# A minibinder for dynein light chain, swap by swap

The starting design is a 65-residue minibinder that lays its strands 2 and 5 along strands of its target, a dynein light chain from Pentapetalae.

Target sequence: MPMHSSSSLSRRHRPNNNDNSNGKSMPAEEVKLAALAISLNVRLRSADMPFSMQAHALRYARTLFLQPATHRPNPTFLARSLKKEFDSMYGPAWHCVVGKSFGSFVTHSPGGFVYFSLESFSFLLFKTEVQLMITESVPTPAAR

Starting design: MRERVEFAIELDGGDLAFVGSPPPDSDFVLIIEKRREGNRRFVRIRIVNKRDREPLAAVELELKD

Co-folded model of the target and the binder:
């Protein structure tokens, strides 16, 4: 690579200018997701999940509050509903934590997660990878 | 219509709920630890393969007053 000149690996300009002459500048899915979160009055806090799945989580969670303006939904109902929707839509195994006031630090969730707040509840929805391993294994731990 | 296996655990007097599914053969363990550091309260949730002890997922929640 480099020599010196330069600058250049990233070719300083290219990324940004004439190659845009493809003429297409579409809103990123991320922008649509942010707009959706605003319209639903949801605070999207952190995620590792495709944007369309994040959007589904936000929309579905909002629907759980359409009637409960007169009845407080309890955390167990909210968590079960969101988890079951995701199992149905995307396959098992999803897990959901709901509570009124918690911070979340996802330390290991290779199947992905989304963490957001809505109506004074925080939601953490995450998937495990175990489903793929179950069909094949009785692994012995010391399998070296 | 009912899911085959799910668990539901209520914590903090019902103000925190955790709902999930084990794998079909239930070869995992759910470990929930509560701990305190001064006035801060934490719940750590770990889903661990029962046989090789590998973590399948781990999250830590800070319960805020």
């Amino acid at each position: 690579m480099p020599m010196h000149s330069s600058s250049s690996l990233s070719r300083r300009h290219r990324p940004n200018n004439n190659d845009n002459s493809n003429g297409k500048s579409m809103p990123a899915e991320e922008v649509k997701l942010a707009a959706l979160a605003i319209s639903l009055n949801v605070r999207l806090r952190s995620a590792d999940m495709p944007f369309s799945m994040q959007a589904h989580a936000l929309r579905y969670a909002r629907t759980l509050f359409l009637q409960p303006a007169t009845h407080r939904p309890n955390p167990t109902f909210l968590a079960r509903s969101l988890k079951k929707e995701f199992d149905s839509m995307y396959g098992p195994a999803w897990h959901c934590v709901v509570g009124k006031s918690f911070g979340s630090f996802v330390t290991h969730s290779p199947g992905g997660f989304v963490y957001f707040s809505l109506e004074s509840f925080s939601f953490l929805l995450f998937k495990t990878e175990v489903q793929l391993m179950i069909t094949e294994s009785v692994p012995t731990p010391a399998a070296r | 219509m009912r899911e085959r296996v799910e668990f539901a655990i209520e914590l903090d007097g019902g103000d925190l709920a955790f709902v999930g599914s084990p794998p079909p053969d239930s070869d995992f363990v759910l470990i929930i630890e509560k701990r305190r550091e001064g006035n801060r309260r934490f719940v750590r949730i770990r889903i661990v393969n029962k046989r090789d002890r590998e973590p399948l997922a781990a999250v830590e929640l800070e319960l805020k007053d």

Binder strand 2 pairs with the target backbone from Cys96 to Lys100 and leans against the helix carrying Thr76, Arg80 and Lys83. Strand 5 follows the target from Gly103 to His108. Nonpolar binder side chains cover the target's sheet around His95, Val97, Phe102 and Phe126. Throughout, residues numbered up to 65 are the binder's, and higher numbers are the target's.

Every structure here is computed, and every verdict on binding is drawn from those models without any measurement. Each round applies its swaps to the running best, initially the starting design.

## Strand 2 and its surroundings

Round 1. What follows from E3R/V19P/K64L? Binder Glu3 has no lasting partner, Val19 pairs with target Cys96 and rests against Ala79, Arg80 and Lys83, and Lys64 hydrogen-bonds to Ser101.

Prediction: The set is expected to hurt greatly, and the binder cannot be placed reliably. Proline is the likeliest cause, since it lacks the amide hydrogen used in strand pairing, but the swaps are not separated.

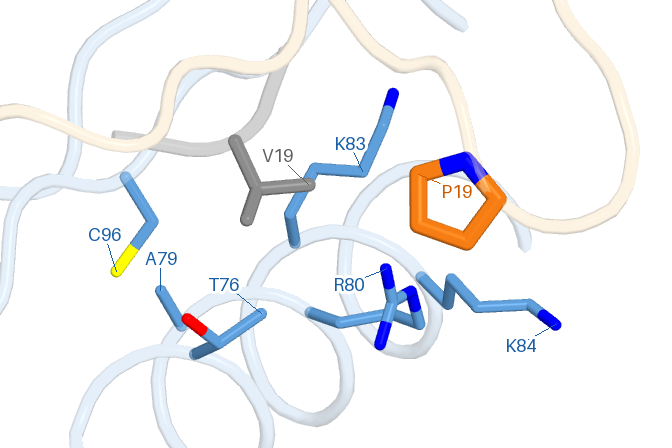
V19P laid onto the earlier pose near target Arg80, Lys83 and Cys96, with the old side chain gray, the new one orange and target residues blue. Only one of the repeated predictions is pictured each time, with dashes for its possible hydrogen bonds; the discussion ignores those that don't recur across predictions.

Round 2. How does A17P fare? Binder Ala17 sits against target Pro75 and Thr76, and its backbone hydrogen-bonds to that of Val98.

Prediction: It is far inferior by the score, with no trustworthy model of the complex. The proline ring probably disrupts pairing with Val98 and distorts the strand.

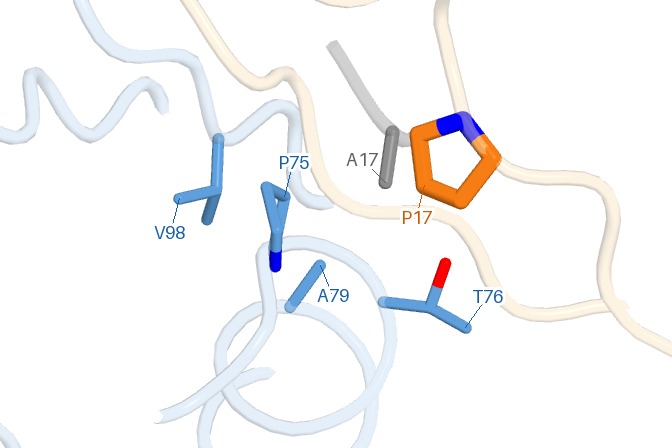
A17P laid onto the earlier pose beside target Pro75, Thr76 and Val98.

Round 3. What does F28T do in binder strand 3, where Phe28 makes no consistent contact with the target?

Prediction: This swap is expected to hurt. Thr28 only grazes target Glu129, Val130 and Gln131. Binder Glu10 gains packing against Thr76, but Leu16 leaves Val97, Ala57 leaves Phe126, and Pro55 loses its hydrogen bond to His108. The aromatic ring may support the binder's own fold and so position its interface residues.

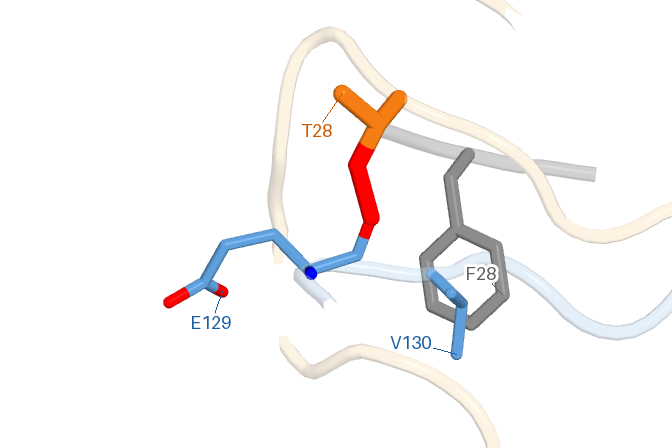
F28T near target Glu129 and Val130, with the old binder laid onto the new pose.

Round 4. How does F7M/V19A/L56I compare? Binder Phe7 brushes target His95, Val19 lies against the helix, and Leu56 meets Val130.

Prediction: By the score, the variant is inferior. Ala19 keeps the Cys96 pairing but no longer reaches Lys83, Met7 has no stable partner, and Ile56 only skims Ser109 and Thr128. Strand 5 gains backbone bonds, while binder Phe18 and Ile47 come off Phe126. Thinner nonpolar packing may be responsible, though no single swap can be blamed.

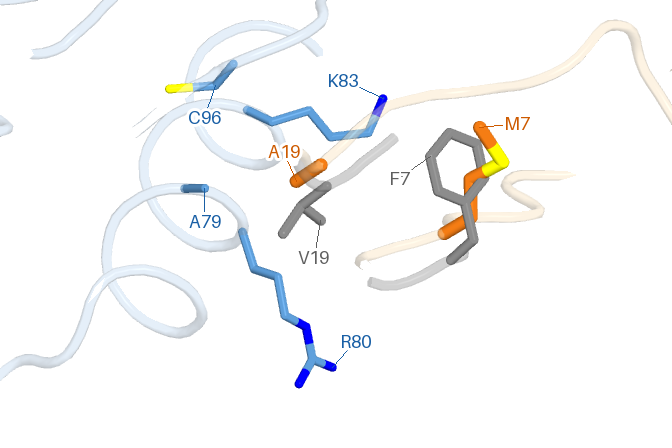
V19A and F7M with target Ala79, Arg80, Lys83 and Cys96, the old binder laid onto the new pose.

Round 5. What happens with D15I? Binder Asp15 pairs with target Lys100, backbone to backbone.

Prediction: The swap is expected to hurt badly, leaving the binder's position uncertain. The contacts do not explain this, because isoleucine can make the same backbone bond. Asp15 follows two glycines, so it may stabilize a turn that suits a branched, nonpolar residue poorly.

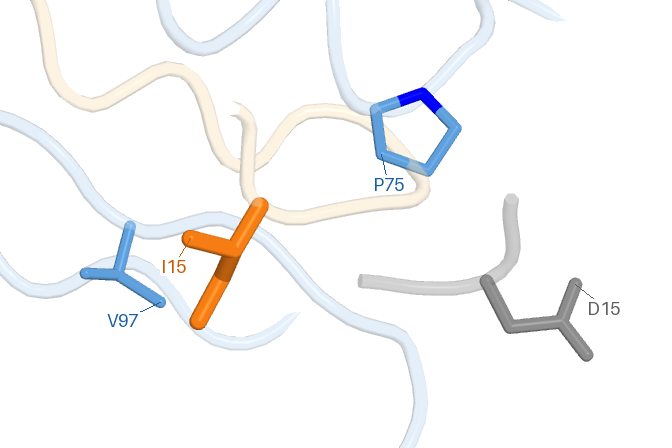
D15I laid onto the earlier pose, with target Pro75 and Val97.

## Strand 5 and the flanking loops

Round 6. What comes of A8N/F18I/E60W? Binder Ala8 lightly meets target Thr76 and Arg80, Phe18 covers His95, Val97 and Phe126, and Glu60 pairs with the Phe105 backbone.

Prediction: The result is far inferior by the score and yields no dependable pose. Losing the Phe18 ring could leave a hollow over the sheet, but either other swap could also contribute.

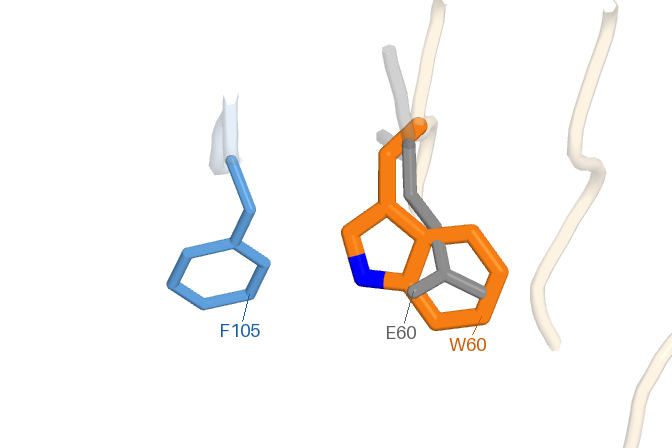
E60W laid onto the earlier pose beside target Phe105.

Round 7. Where does R4Y/A57V/K64L lead? Binder Arg4 has no regular partner, Ala57 touches target Phe126, and Lys64 lies against Ser101 and hydrogen-bonds to it.

Prediction: Together they are expected to help, and this variant becomes the running best. Tyr4 settles against target Pro92, Val57 spans His95, Phe126 and Thr128, and Leu64 keeps the Ser101 backbone pairing while reaching Phe102 and Gly103. Binder Ile47 gives up His95 and Phe126. Broader nonpolar coverage plausibly explains the gain, but the credit belongs to the set.

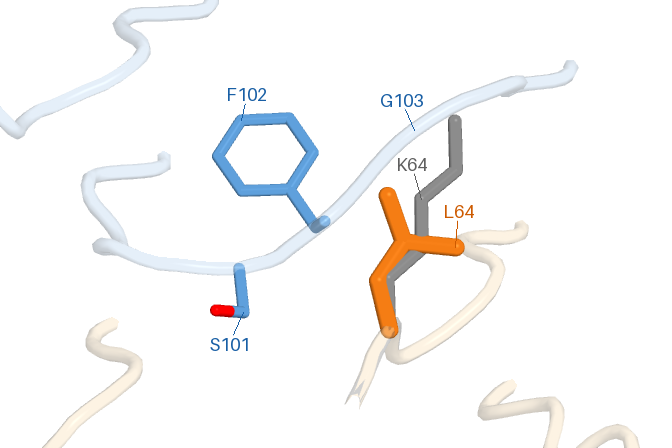
K64L beside target Ser101, Phe102 and Gly103.

Round 8. What is the effect of S21N? Binder Ser21 hydrogen-bonds to target Lys83 and has a backbone hydrogen bond with His95.

Prediction: Asparagine is expected to hurt. It keeps the Lys83 bond but loses the one to His95, and binder Val57 also slips off His95. Serine's shorter side chain seems to fit this junction of helix and sheet more closely.

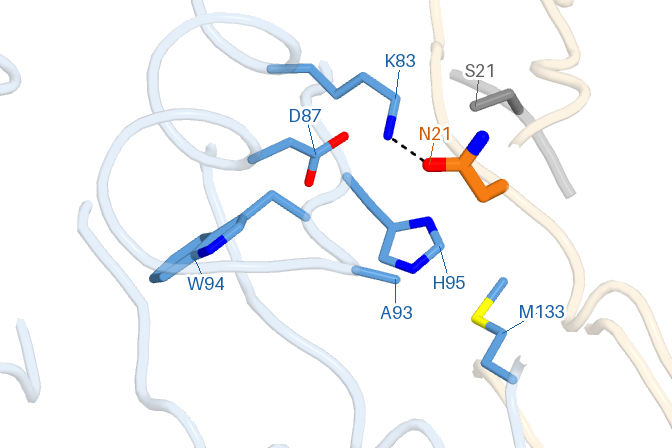
S21N among target Lys83, Asp87, Trp94 and His95.

Round 9. How does E6R/D15P/A58S turn out? Binder Glu6 forms salt bridges with target Arg80 and Lys84, Asp15 pairs with Lys100, and Ala58 has a backbone hydrogen bond to Thr107.

Prediction: By the score it is far inferior, and no reliable placement emerges. Arg6 would face like charges, and Pro15 could break the strand pairing. Either is a plausible cause, and the role of Ser58 is unknown.

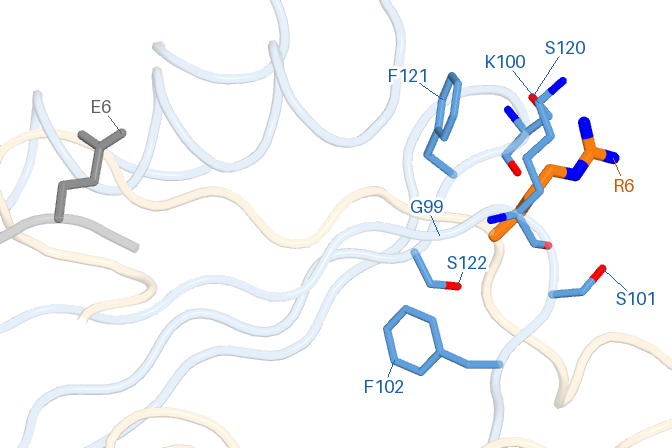
E6R laid onto the earlier pose, with target Gly99 to Phe102 and Ser120 to Ser122.

Round 10. What does L64T do? Binder Leu64 pairs with target Ser101 and lies across Ser101, Phe102 and Gly103.

Prediction: The two are about level by the score, so Leu64 stays. Thr64 retains only the Phe102 contact, which suggests that leucine's other contacts matter little at this end of the chain.

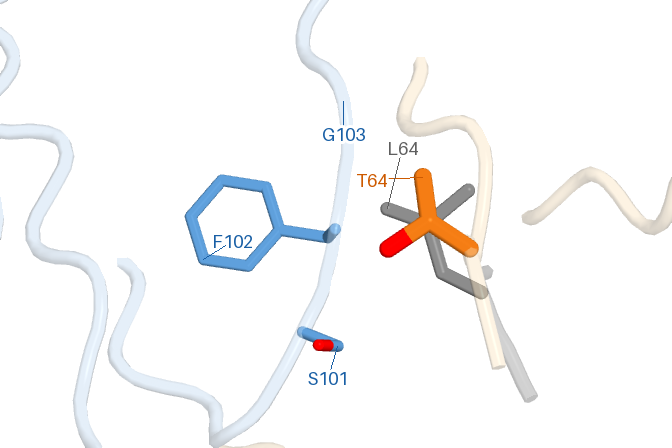
L64T next to target Ser101, Phe102 and Gly103.

## Strand 2 between helix and sheet

Round 11. What about G20L? Binder Gly20 makes only glancing contact with target Lys83, Trp94 and His95.

Prediction: Leucine is superior by the score and joins the running best. Leu20 rests on His95, although binder Phe18 leaves that residue and Leu61 leaves Val97. The new side chain probably fills space over the histidine ring, and replacing flexible glycine may also steady the strand.

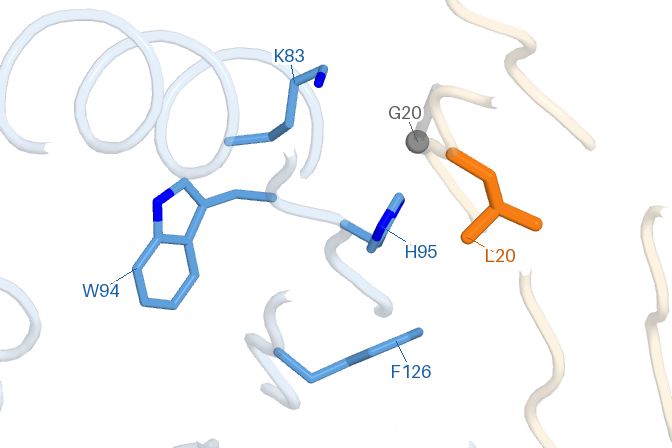
G20L among target Lys83, Trp94, His95 and Phe126.

Round 12. How does A17P behave in this running best? Binder Ala17 still meets target Pro75 and Thr76 and pairs with Val98.

Prediction: Again it is expected to hurt severely, with no credible pose. The swaps adopted elsewhere apparently cannot offset a proline within the paired strand.

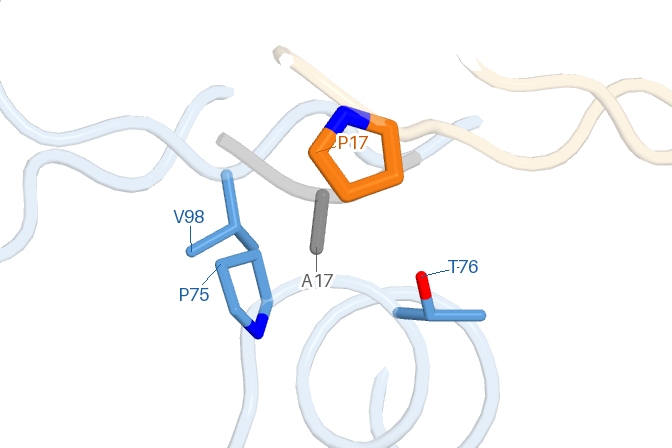
A17P with target Pro75, Thr76 and Val98.

Round 13. What results from V19I? Binder Val19 contacts target Ala79, Arg80 and Lys83 and pairs with Cys96.

Prediction: Little change is expected, and Val19 is kept. Ile19 makes the same contacts. Both side chains are branched and suit strands, and the extra carbon appears to find nothing useful.

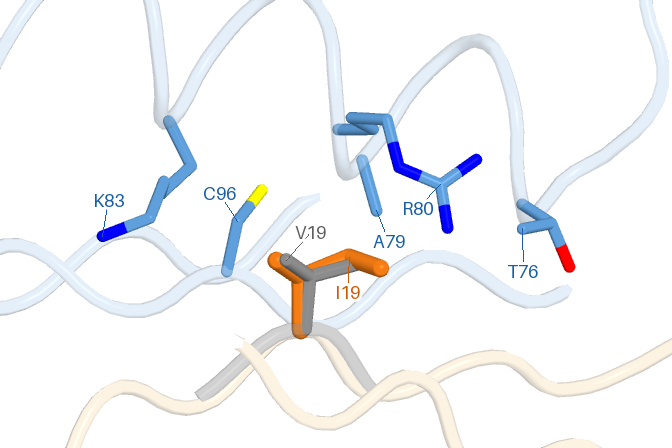
V19I beside target Ala79, Arg80, Lys83 and Cys96.

Round 14. How does L16I/V19I/V59L fare? Binder Leu16 touches target Phe102, Val19 sits on the helix, and Val59 meets Thr107 and Phe126.

Prediction: This combination is inferior by the score. Ile16 adds Gly99 and Ser101, Ile19 matches valine's contacts, and Leu59 keeps Phe126 but loses Thr107. Since V19I alone is neutral, altered side-chain shape at 16 or 59 is the likelier cause.

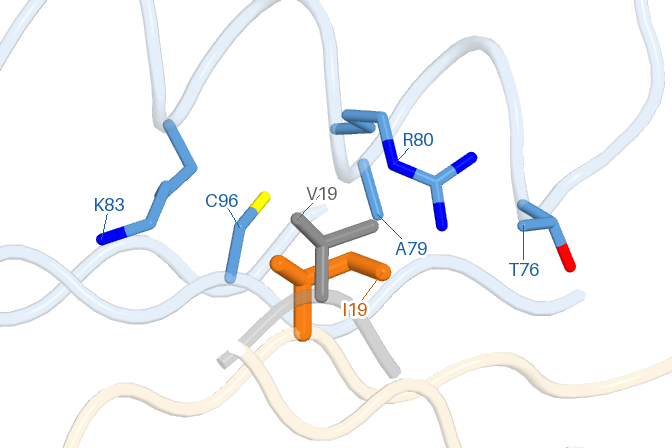
V19I with target Thr76, Ala79, Arg80, Lys83 and Cys96.

Round 15. What does L16F bring, where binder Leu16 rests against target Phe102?

Prediction: It roughly ties by the score, and Leu16 remains. Phe16 reaches Gly99, Ser101 and Phe102, and binder Asp15 gains a salt bridge to Lys100. However, Glu62 loses a hydrogen bond to Ser104 and Leu64 leaves Gly103, so gains and losses may cancel.

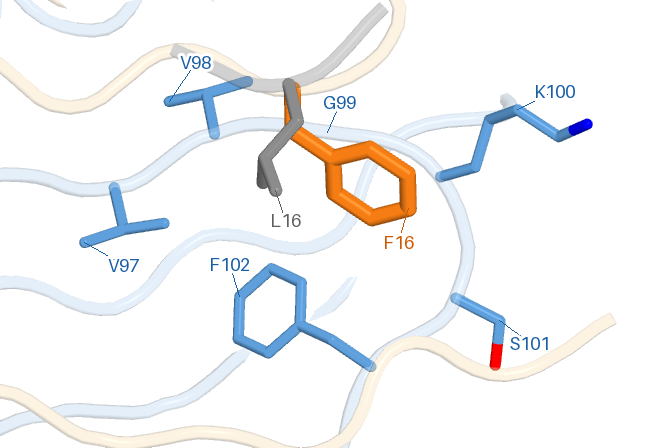
L16F alongside target Val97 to Phe102.

Round 16. What follows from A17Y? The methyl group of binder Ala17 lies against target Pro75 and Thr76, while its backbone pairs with Val98.

Prediction: Tyrosine is expected to hurt greatly, and the complex cannot be modelled with confidence. Unlike proline, it retains the amide hydrogen, so crowding against the helix is the probable reason.

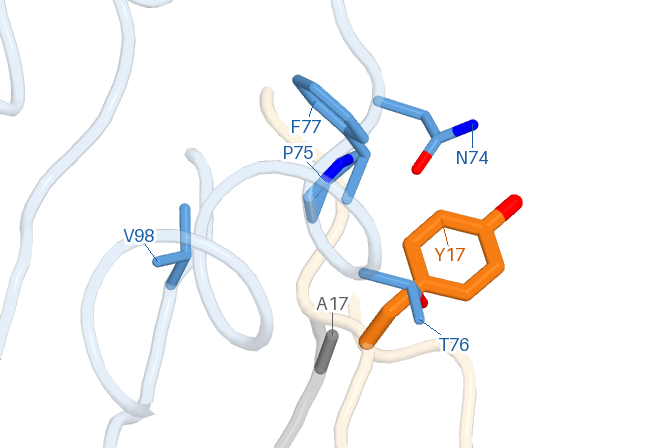
A17Y laid onto the earlier pose near target Pro75, Thr76, Phe77 and Val98.

## The whole interface

The overall best is the design from round 11, carrying R4Y/G20L/A57V/K64L. It is far superior to the start by the score, and its interface is predicted with confidence.

Final design: MREYVEFAIELDGGDLAFVLSPPPDSDFVLIIEKRREGNRRFVRIRIVNKRDREPLVAVELELLD

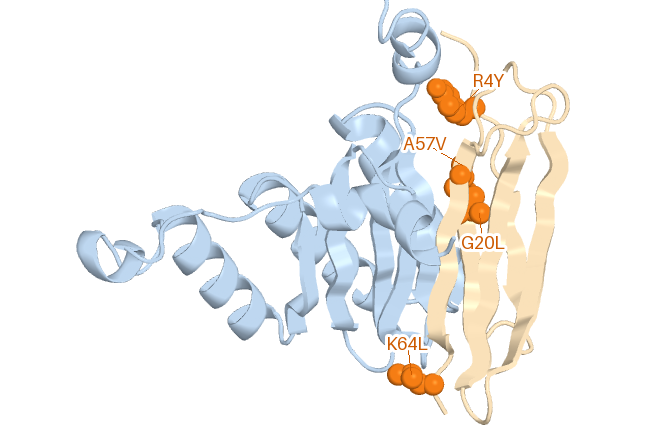
The whole final complex, with the target pale blue, the binder pale orange and side chains that differ from the start as orange spheres.

The predictions favor a binder that pairs its backbone with the target along both strands, through binder positions 15, 17 and 19 on one side and 58, 60 and 62 on the other. Facing the target helix, they favor small alanine at 17 and valine or isoleucine at 19. Over the sheet, the preferred design is nonpolar: Leu20 on target His95, Phe18 on Val97, Val57 and Val59 on Phe126, and Leu16 and Leu61 on Phe102. Only Leu20 shows a gain on its own, while Tyr4, Val57 and Leu64 are supported as a group. Position 16 also accepts phenylalanine, and 64 accepts threonine.

Around this core, the models favor keeping binder Asp15, Ser21 and Phe28, and probably acidic Glu6 opposite target Arg80 and Lys84. They disfavor proline in strand 2, bulk at 17, isoleucine at 15 and asparagine at 21, and they caution against shrinking an aromatic residue just because it does not touch the target.